# Tuning a nanobody against a ribonuclease P protein

A tyrosine sits on a strand of the target, in a site it shares with two arginines and a helix bearing both greasy and charged side chains. The target is the ribonuclease P protein component from the Parcubacteria group, and the binder is a nanobody.

Target sequence: MLAKKYRLAKEKDFKKIIASGRSFFSPSFRLRYLATNLDFSRLAVIVSAKISKKATVRNRLKRQMREIIRLNLKQIKPGYDILVYFKNQALGKDYHELEQEFISALKKLRLV

Starting nanobody: QVQLQESGGGLVQPGGSLRLSCAASGSISSNNYRGWYRQAPGKQREPVAISYSDGGTDYAEPVKGRFTISRDNAQNKVYLQMNSLKPEDTAVYYCWLVQVSDGQESWGQGTQVTVSS

Folding the sequences together gives this model.
């Protein structure tokens, strides 16, 4: 994540979005999102060990997704917590493909 | 794939009690949240009680003090003890599970709870 204020980090906030958020699915992502009273949005990226047992692969995917988020952050509608889970199909995609899919998902949710 | 099956719903008089049970089967990670949602006629499905993987719980305001969620991790079951039932509690109750690591949700088919004189 670019700046600390845009990072979803507190355990209580993770619990709330996971327990009460809504889901959206695309081939590479499972997104979970929840409206908040903040005047900005916060994001987190999760890569399960089920995607790859290799930490280097998981860390590369996290870094890619955080960069996609950082470069598109100003377009993202404020007032949401957003949790991005990677799916297996993401492994076969490059940065541009993941970025286009992510932005397309946000457009369908009216979050950009 | 996780499968969820509810039981224990039915018709009860106001002030009565019911205990819902939800059995889970399939591949379940240790870090999961379990819970109960409900949907009354003409309303959206809403959370009722959540059991977190760390043992914490949360309840919707209308049910606090009357409903208690509990787990049996050895049998992969979750329960909802519903006391002091009111007509407003009439709804279809859905068992719910999310695997925290990958965000995968599972839902039961629902069990009807009707509170009426």
């Amino acid at each position: 994540m670019l700046a600390k204020k845009y990072r979803l980090a507190k355990e209580k906030d993770f619990k709330k979005i996971i327990a009460s958020g809504r889901s959206f699915f695309s081939p590479s992502f499972r997104l979970r999102y929840l409206a908040t009273n903040l005047d900005f949005s916060r994001l987190a990226v999760i890569v399960s060990a089920k995607i790859s047992k290799k930490a280097t692969v998981r860390n590369r995917l996290k870094r890619q997704m955080r960069e996609i988020i950082r470069l598109n952050l100003k377009q993202i509608k404020p007032g949401y917590d957003i949790l991005v889970y990677f799916k297996n199909q993401a492994l076969g995609k490059d940065y541009h493909e993941l970025e286009q899919e992510f932005i397309s998902a946000l457009k369908k949710l009216r979050l950009v | 794939q996780v499968q969820l099956q509810e039981s224990g719903g039915g018709l009860v008089q106001p002030g009565g009690s019911l205990r819902l049970s939800c059995a889970a089967s399939g591949s379940i990670s240790s870090n999961n949240y379990r819970g109960w949602y409900r949907q009354a006629p003409g309303k959206q499905r809403e959370p009722v009680a959540i059991s977190y993987s760390d043992g914490g719980t949360d309840y919707a305001e209308p049910v606090k003090g009357r409903f208690t969620i509990s787990r049996d991790n050895a049998q992969n079951k979750v329960y909802l003890q519903m006391n002091s039932l009111k007509p407003e509690d009439t709804a279809v109750y859905y068992c719910w599970l999310v695997q925290v690591s990958d965000g995968q949700e599972s839902w039961g088919q629902g069990t009807q709870v009707t509170v009426s004189s």

Every structure and binding effect here is computed rather than measured. Numbering is sequential along each chain, with no antibody scheme.

At the start, the nanobody's Y33, I50, Y52, W96, V98 and V100 rest against the target helix carrying K15, I18 and A19. CDR3 also reaches the target's strand residues S23, R30, R32 and Y85, along with K50. Each mutant is built on the working design, the best so far, and compared with it.

## D102V

What happens when this CDR3 aspartate becomes valine?

Result: Predicted binding is much weaker. D102 forms a salt bridge with target K50 and a backbone hydrogen bond to target R30. Valine cannot pair with lysine, which may be why the mutant finds no reliable pose.

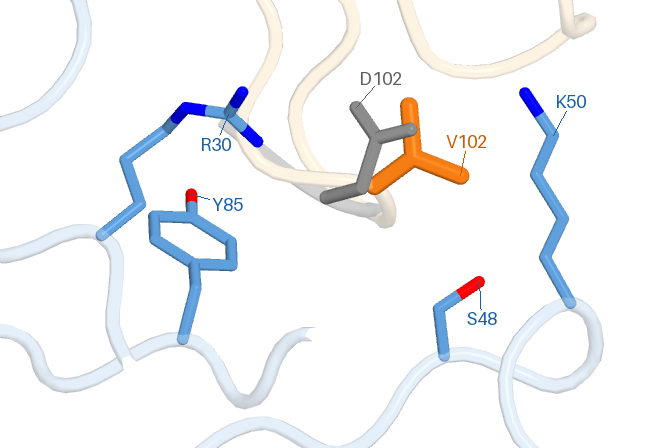
D102V overlaid on the earlier pose, with the old side chain gray, the new one orange and target R30, S48, K50 and Y85 blue. The close-ups each come from a single predicted structure, whose polar contacts are dashed; the text goes by what most predictions agree on, which may be fewer bonds.

## D102E

And if the same residue keeps its charge but gains a carbon?

Result: The modelled interface deteriorates sharply, with no dependable placement. Charge alone is evidently insufficient in this loop; perhaps the longer acid is poorly positioned for target K50.

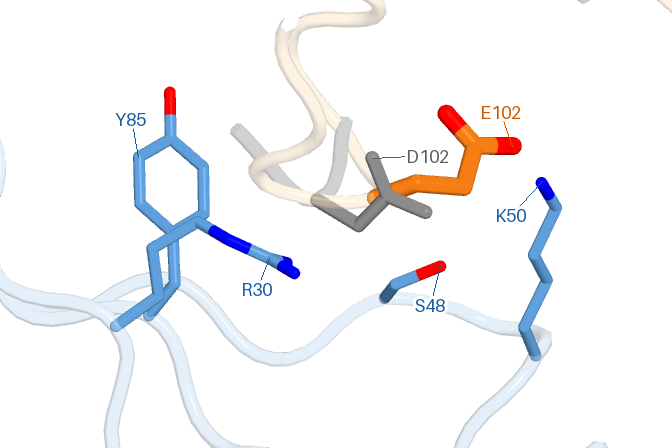
D102E overlaid on the earlier pose, near target R30, S48, K50 and Y85.

## Y52L

Can leucine stand in for this CDR2 tyrosine?

Result: Predicted binding is far weaker. Y52 lies against target K15 and A19. Leucine lacks both its flat ring and its polar tip, and leaves no trustworthy pose to inspect.

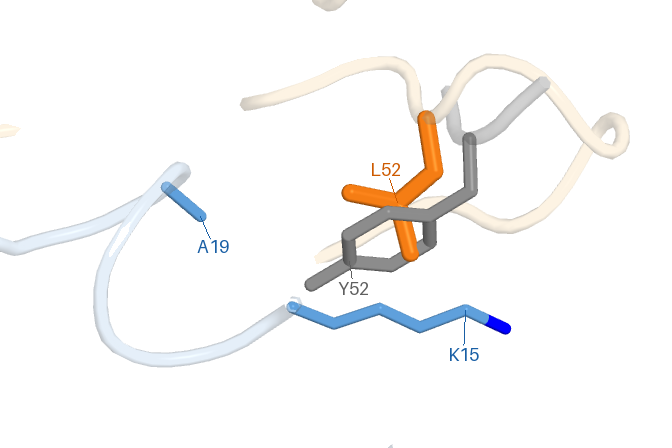
Y52L beside target K15 and A19.

## Y52P

What about proline there?

Result: The modelled interface deteriorates greatly, and the pose is uncertain. Proline offers little to target K15 and may also distort CDR2.

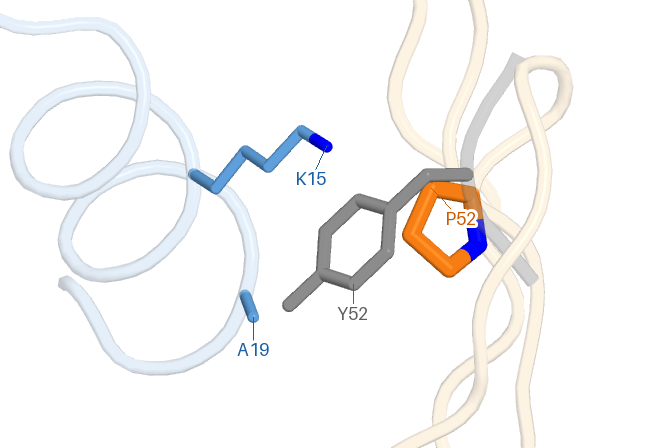
Y52P beside target K15 and A19.

## Q99Y and E105W

How does CDR3 take a pair of aromatic swaps?

Result: Predicted binding becomes much weaker. E105 hydrogen-bonds to target S23 and forms a salt bridge with target R32; tryptophan trades these for packing on target I18 and R32. Q99 only grazes target K50, and Y99 makes no lasting contact. Binder Y52, W96 and V98 also lose helix packing, though neither swap can be singled out.

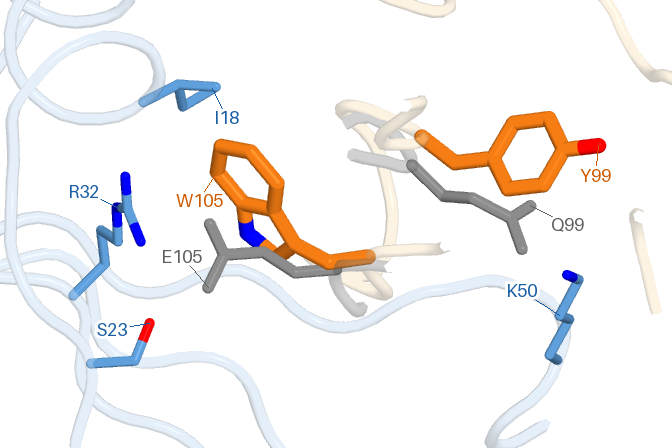
E105W and Q99Y with target I18, S23, R32 and K50.

## S101D and G103L

What do an acid and a leucine do in the middle of CDR3?

Result: The modelled interface improves, and this mutant becomes the working design. G103 hardly reaches the target, whereas leucine packs against its I18, R30, R32 and Y85. D101, like the serine, only skims target S48 and Y85. Binder Y52 leaves target A19, and binder E105 loses its bond to target S23. Filling the space beside glycine plausibly helps, but the swaps share the credit.

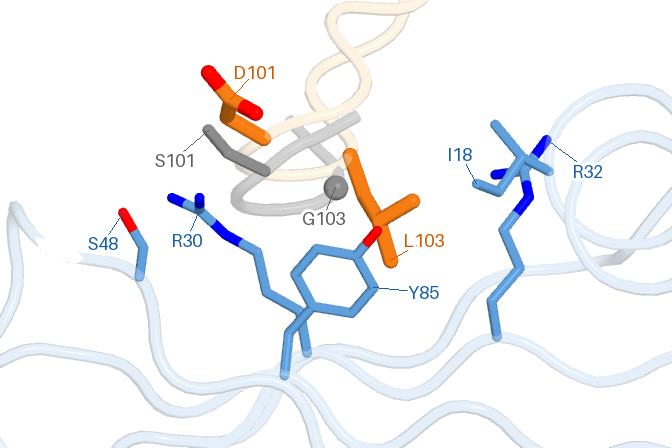
G103L and S101D with target I18, R30, R32, S48 and Y85.

## L103Q

Does a polar side chain suit position 103?

Result: Predicted binding is far weaker. Glutamine hydrogen-bonds to target R32 and Y85 and, through the backbone, to R30. However, it keeps only Y85 among leucine's packing partners, and binder V100 loses its backbone bond to that tyrosine. Added hydrogen bonds apparently do not repay the lost nonpolar fit.

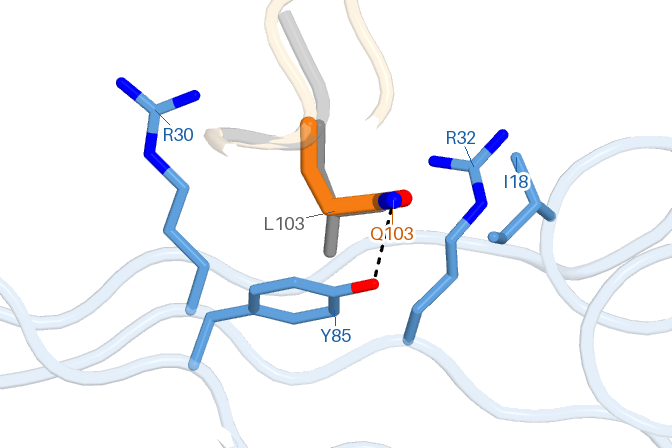
L103Q among target I18, R30, R32 and Y85.

## D102K and E105H

What if these CDR3 acids become lysine and histidine?

Result: The modelled interface deteriorates badly. K102 keeps the backbone bond to target R30. H105 touches and hydrogen-bonds to target R32 but gives up the salt bridge, and binder V100 loses its bond to target Y85. Removing acids from such a basic surface is a likely cost, though the swaps are not separated.

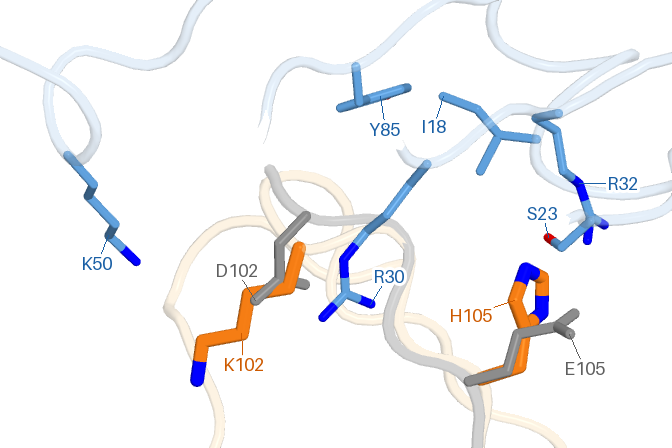
D102K and E105H with target I18, S23, R30, R32, K50 and Y85.

## Y52D

How does aspartate compare with the CDR2 tyrosine?

Result: Predicted binding is essentially unchanged, so Y52 stays. A salt bridge to target K15 replaces packing on it. Binder Y33, V100 and D102 gain packing on target A19, F14 and R30 respectively, while binder L103 leaves target I18. Either a ring or an acid may serve this lysine, although leucine and proline faced a different CDR3.

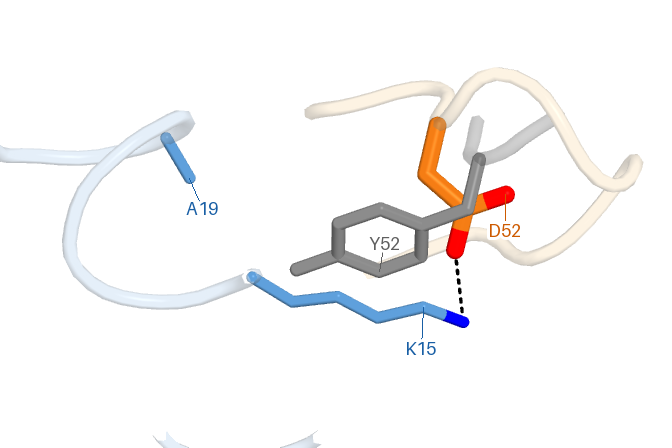
Y52D beside target K15 and A19.

## Y33M and L103W

What follows from methionine in CDR1 together with tryptophan in CDR3?

Result: Predicted binding is much weaker, with no credible pose. Y33 normally covers target K15 and I18, and L103 nestles by the target's arginines and Y85. The missing ring, the added bulk or both could be responsible.

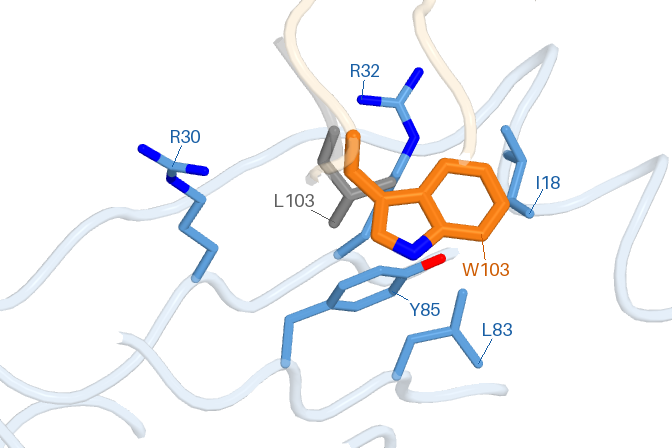
L103W overlaid on the earlier pose, near target I18, R30, R32, L83 and Y85.

## D102E

What does glutamate do at 102 with D101 and L103 beside it?

Result: Predicted binding is stronger, and the working design takes on E102. By now D102 holds only its backbone bond to target R30. Glutamate keeps that, restores the salt bridge to target K50, hydrogen-bonds to target S48 and packs against both. Binder W96 gains target I18 as L103 leaves it, and binder Q104 meets target R30.

The same swap is very costly in the starting design. Its new neighbours probably reposition the loop so that the extra length becomes useful.

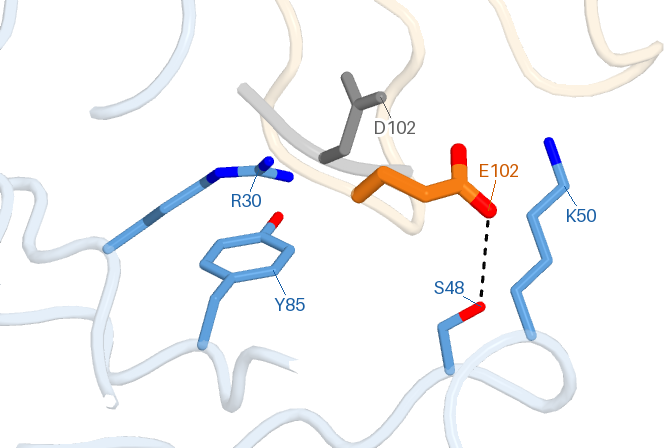
D102E with target R30, S48, K50 and Y85.

## Y33W and D101R

How do a larger CDR1 ring and a CDR3 charge reversal fare together?

Result: The modelled interface deteriorates severely, leaving no reliable pose. Tryptophan may crowd target K15 and I18, where Y33 sits, while arginine brings positive charge toward a basic site. Either could explain the loss.

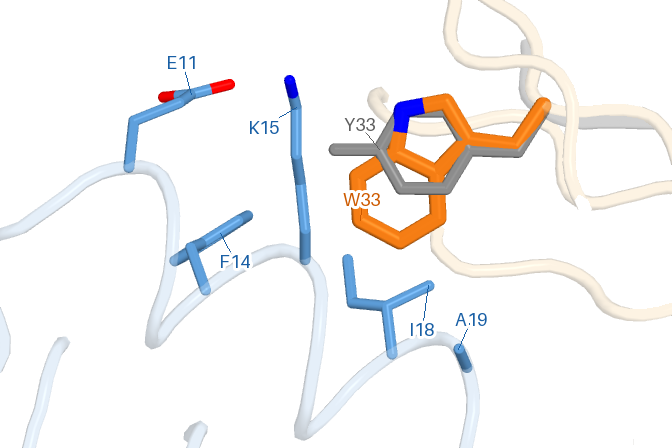
Y33W overlaid on the earlier pose, near target E11, F14, K15, I18 and A19.

## I50F and V100E

What about phenylalanine in CDR2 with another acid in CDR3?

Result: Predicted binding is far weaker. F50 still rests on target A19, and E100 keeps the backbone bond to target Y85. Binder L103 regains target I18, but V98 loses it, E102 loses its bond to target S48, and Q104 leaves target R30. A charge near greasy target F14 and I18 may be unwelcome, though F50 could contribute.

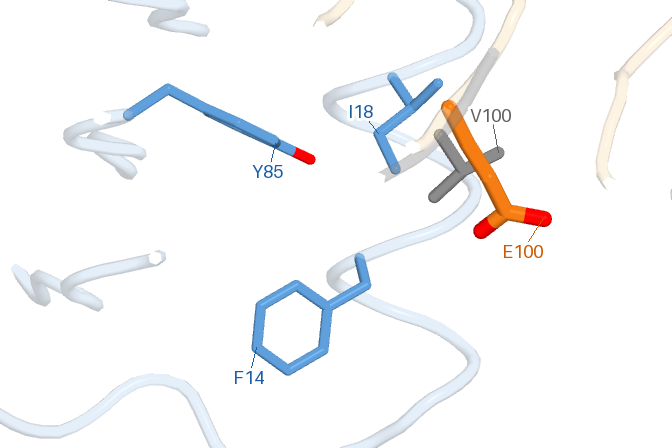
V100E beside target F14, I18 and Y85.

## D54W

Can tryptophan replace this CDR2 aspartate?

Result: The modelled interface deteriorates greatly, and no convincing pose emerges. D54 forms a salt bridge with target K15 while lying near the like-charged target E11. Losing that bridge, or adding bulk, seems to outweigh any relief from repulsion.

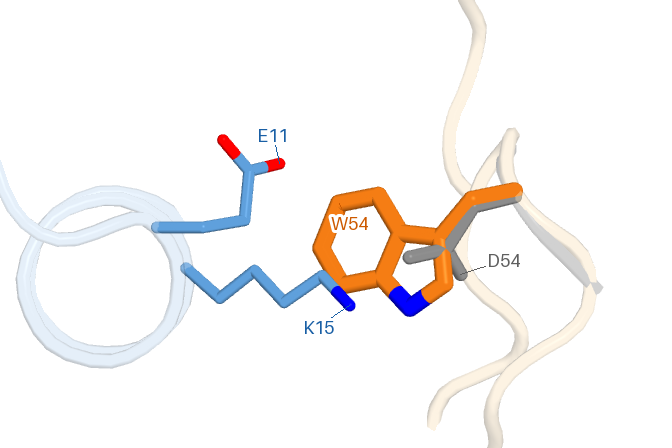
D54W overlaid on the earlier pose, near target E11 and K15.

## D101H

What does histidine do at 101?

Result: Predicted binding is weaker. Both side chains merely brush target I46, S48 and Y85, so contacts do not explain the difference. Aspartate may help through overall charge or loop shape.

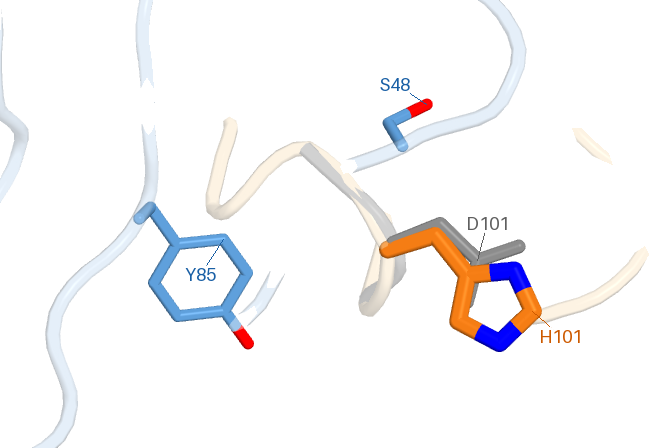
D101H near target S48 and Y85.

## V100I

Does an extra carbon matter at 100?

Result: The modelled interface holds about level, and V100 stays. Isoleucine keeps the backbone bond to target Y85 and adds packing on target F14 and I18, but binder E102 loses its bond to target S48. These changes may cancel.

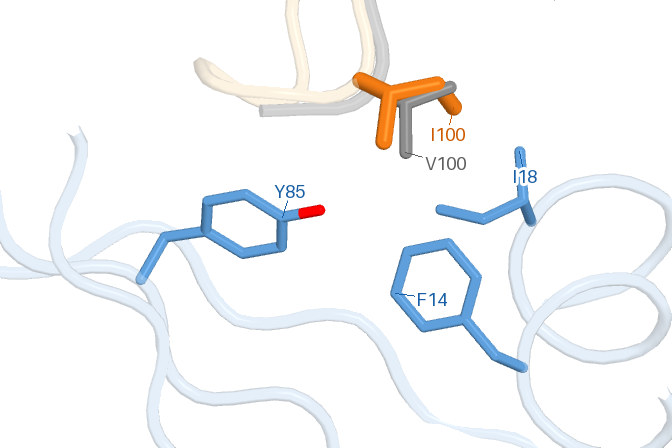
V100I beside target F14, I18 and Y85.

## D101W and E102F

What if these neighbouring acids both turn aromatic?

Result: Predicted binding is much weaker. W101 hardly touches the target. F102 keeps the backbone bond to target R30 and leans on target K50, but loses the salt bridge and the contact with target S48. Binder Q104 also leaves target R30. Lost negative charge is a plausible cause, without pointing to either swap alone.

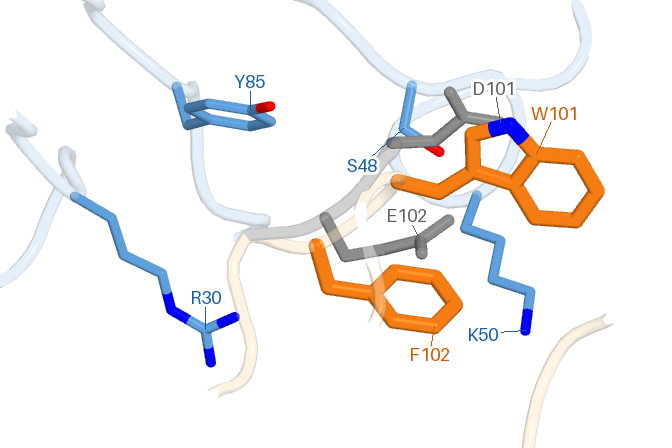
E102F and D101W with target R30, S48, K50 and Y85.

## What this target wants

The best design carries S101D, D102E and G103L. Its pose is confidently modelled, and its predicted binding is far stronger than the start's.

Final nanobody: QVQLQESGGGLVQPGGSLRLSCAASGSISSNNYRGWYRQAPGKQREPVAISYSDGGTDYAEPVKGRFTISRDNAQNKVYLQMNSLKPEDTAVYYCWLVQVDELQESWGQGTQVTVSS

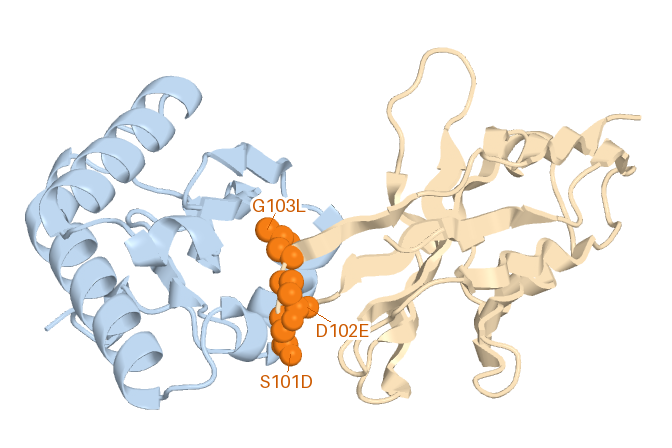
The final complex, with the target pale blue, the binder pale orange and side chains that differ from the start as orange spheres.

Along the target's K15, I18 and A19, the predictions favor the existing cover of binder Y33, I50, W96 and V98, with framework Y37 hydrogen-bonded to the A19 backbone. Target K15 suits aspartate at binder position 54, and tyrosine or aspartate at 52.

In CDR3, they favor valine or isoleucine at 100, backbone-bonded to target Y85, and leucine at 103 against target R30, R32 and Y85. They also favor acids: D101, E105 facing target R32, and E102 reaching target S48 and K50, provided D101 and L103 accompany it.

They disfavor trading those acids for basic or aromatic side chains, tryptophan at 54, leucine or proline at 52, and glutamine at 103. Swaps at 33 and 50, and an acid at 100, fare poorly only as parts of pairs, so those cautions are less certain.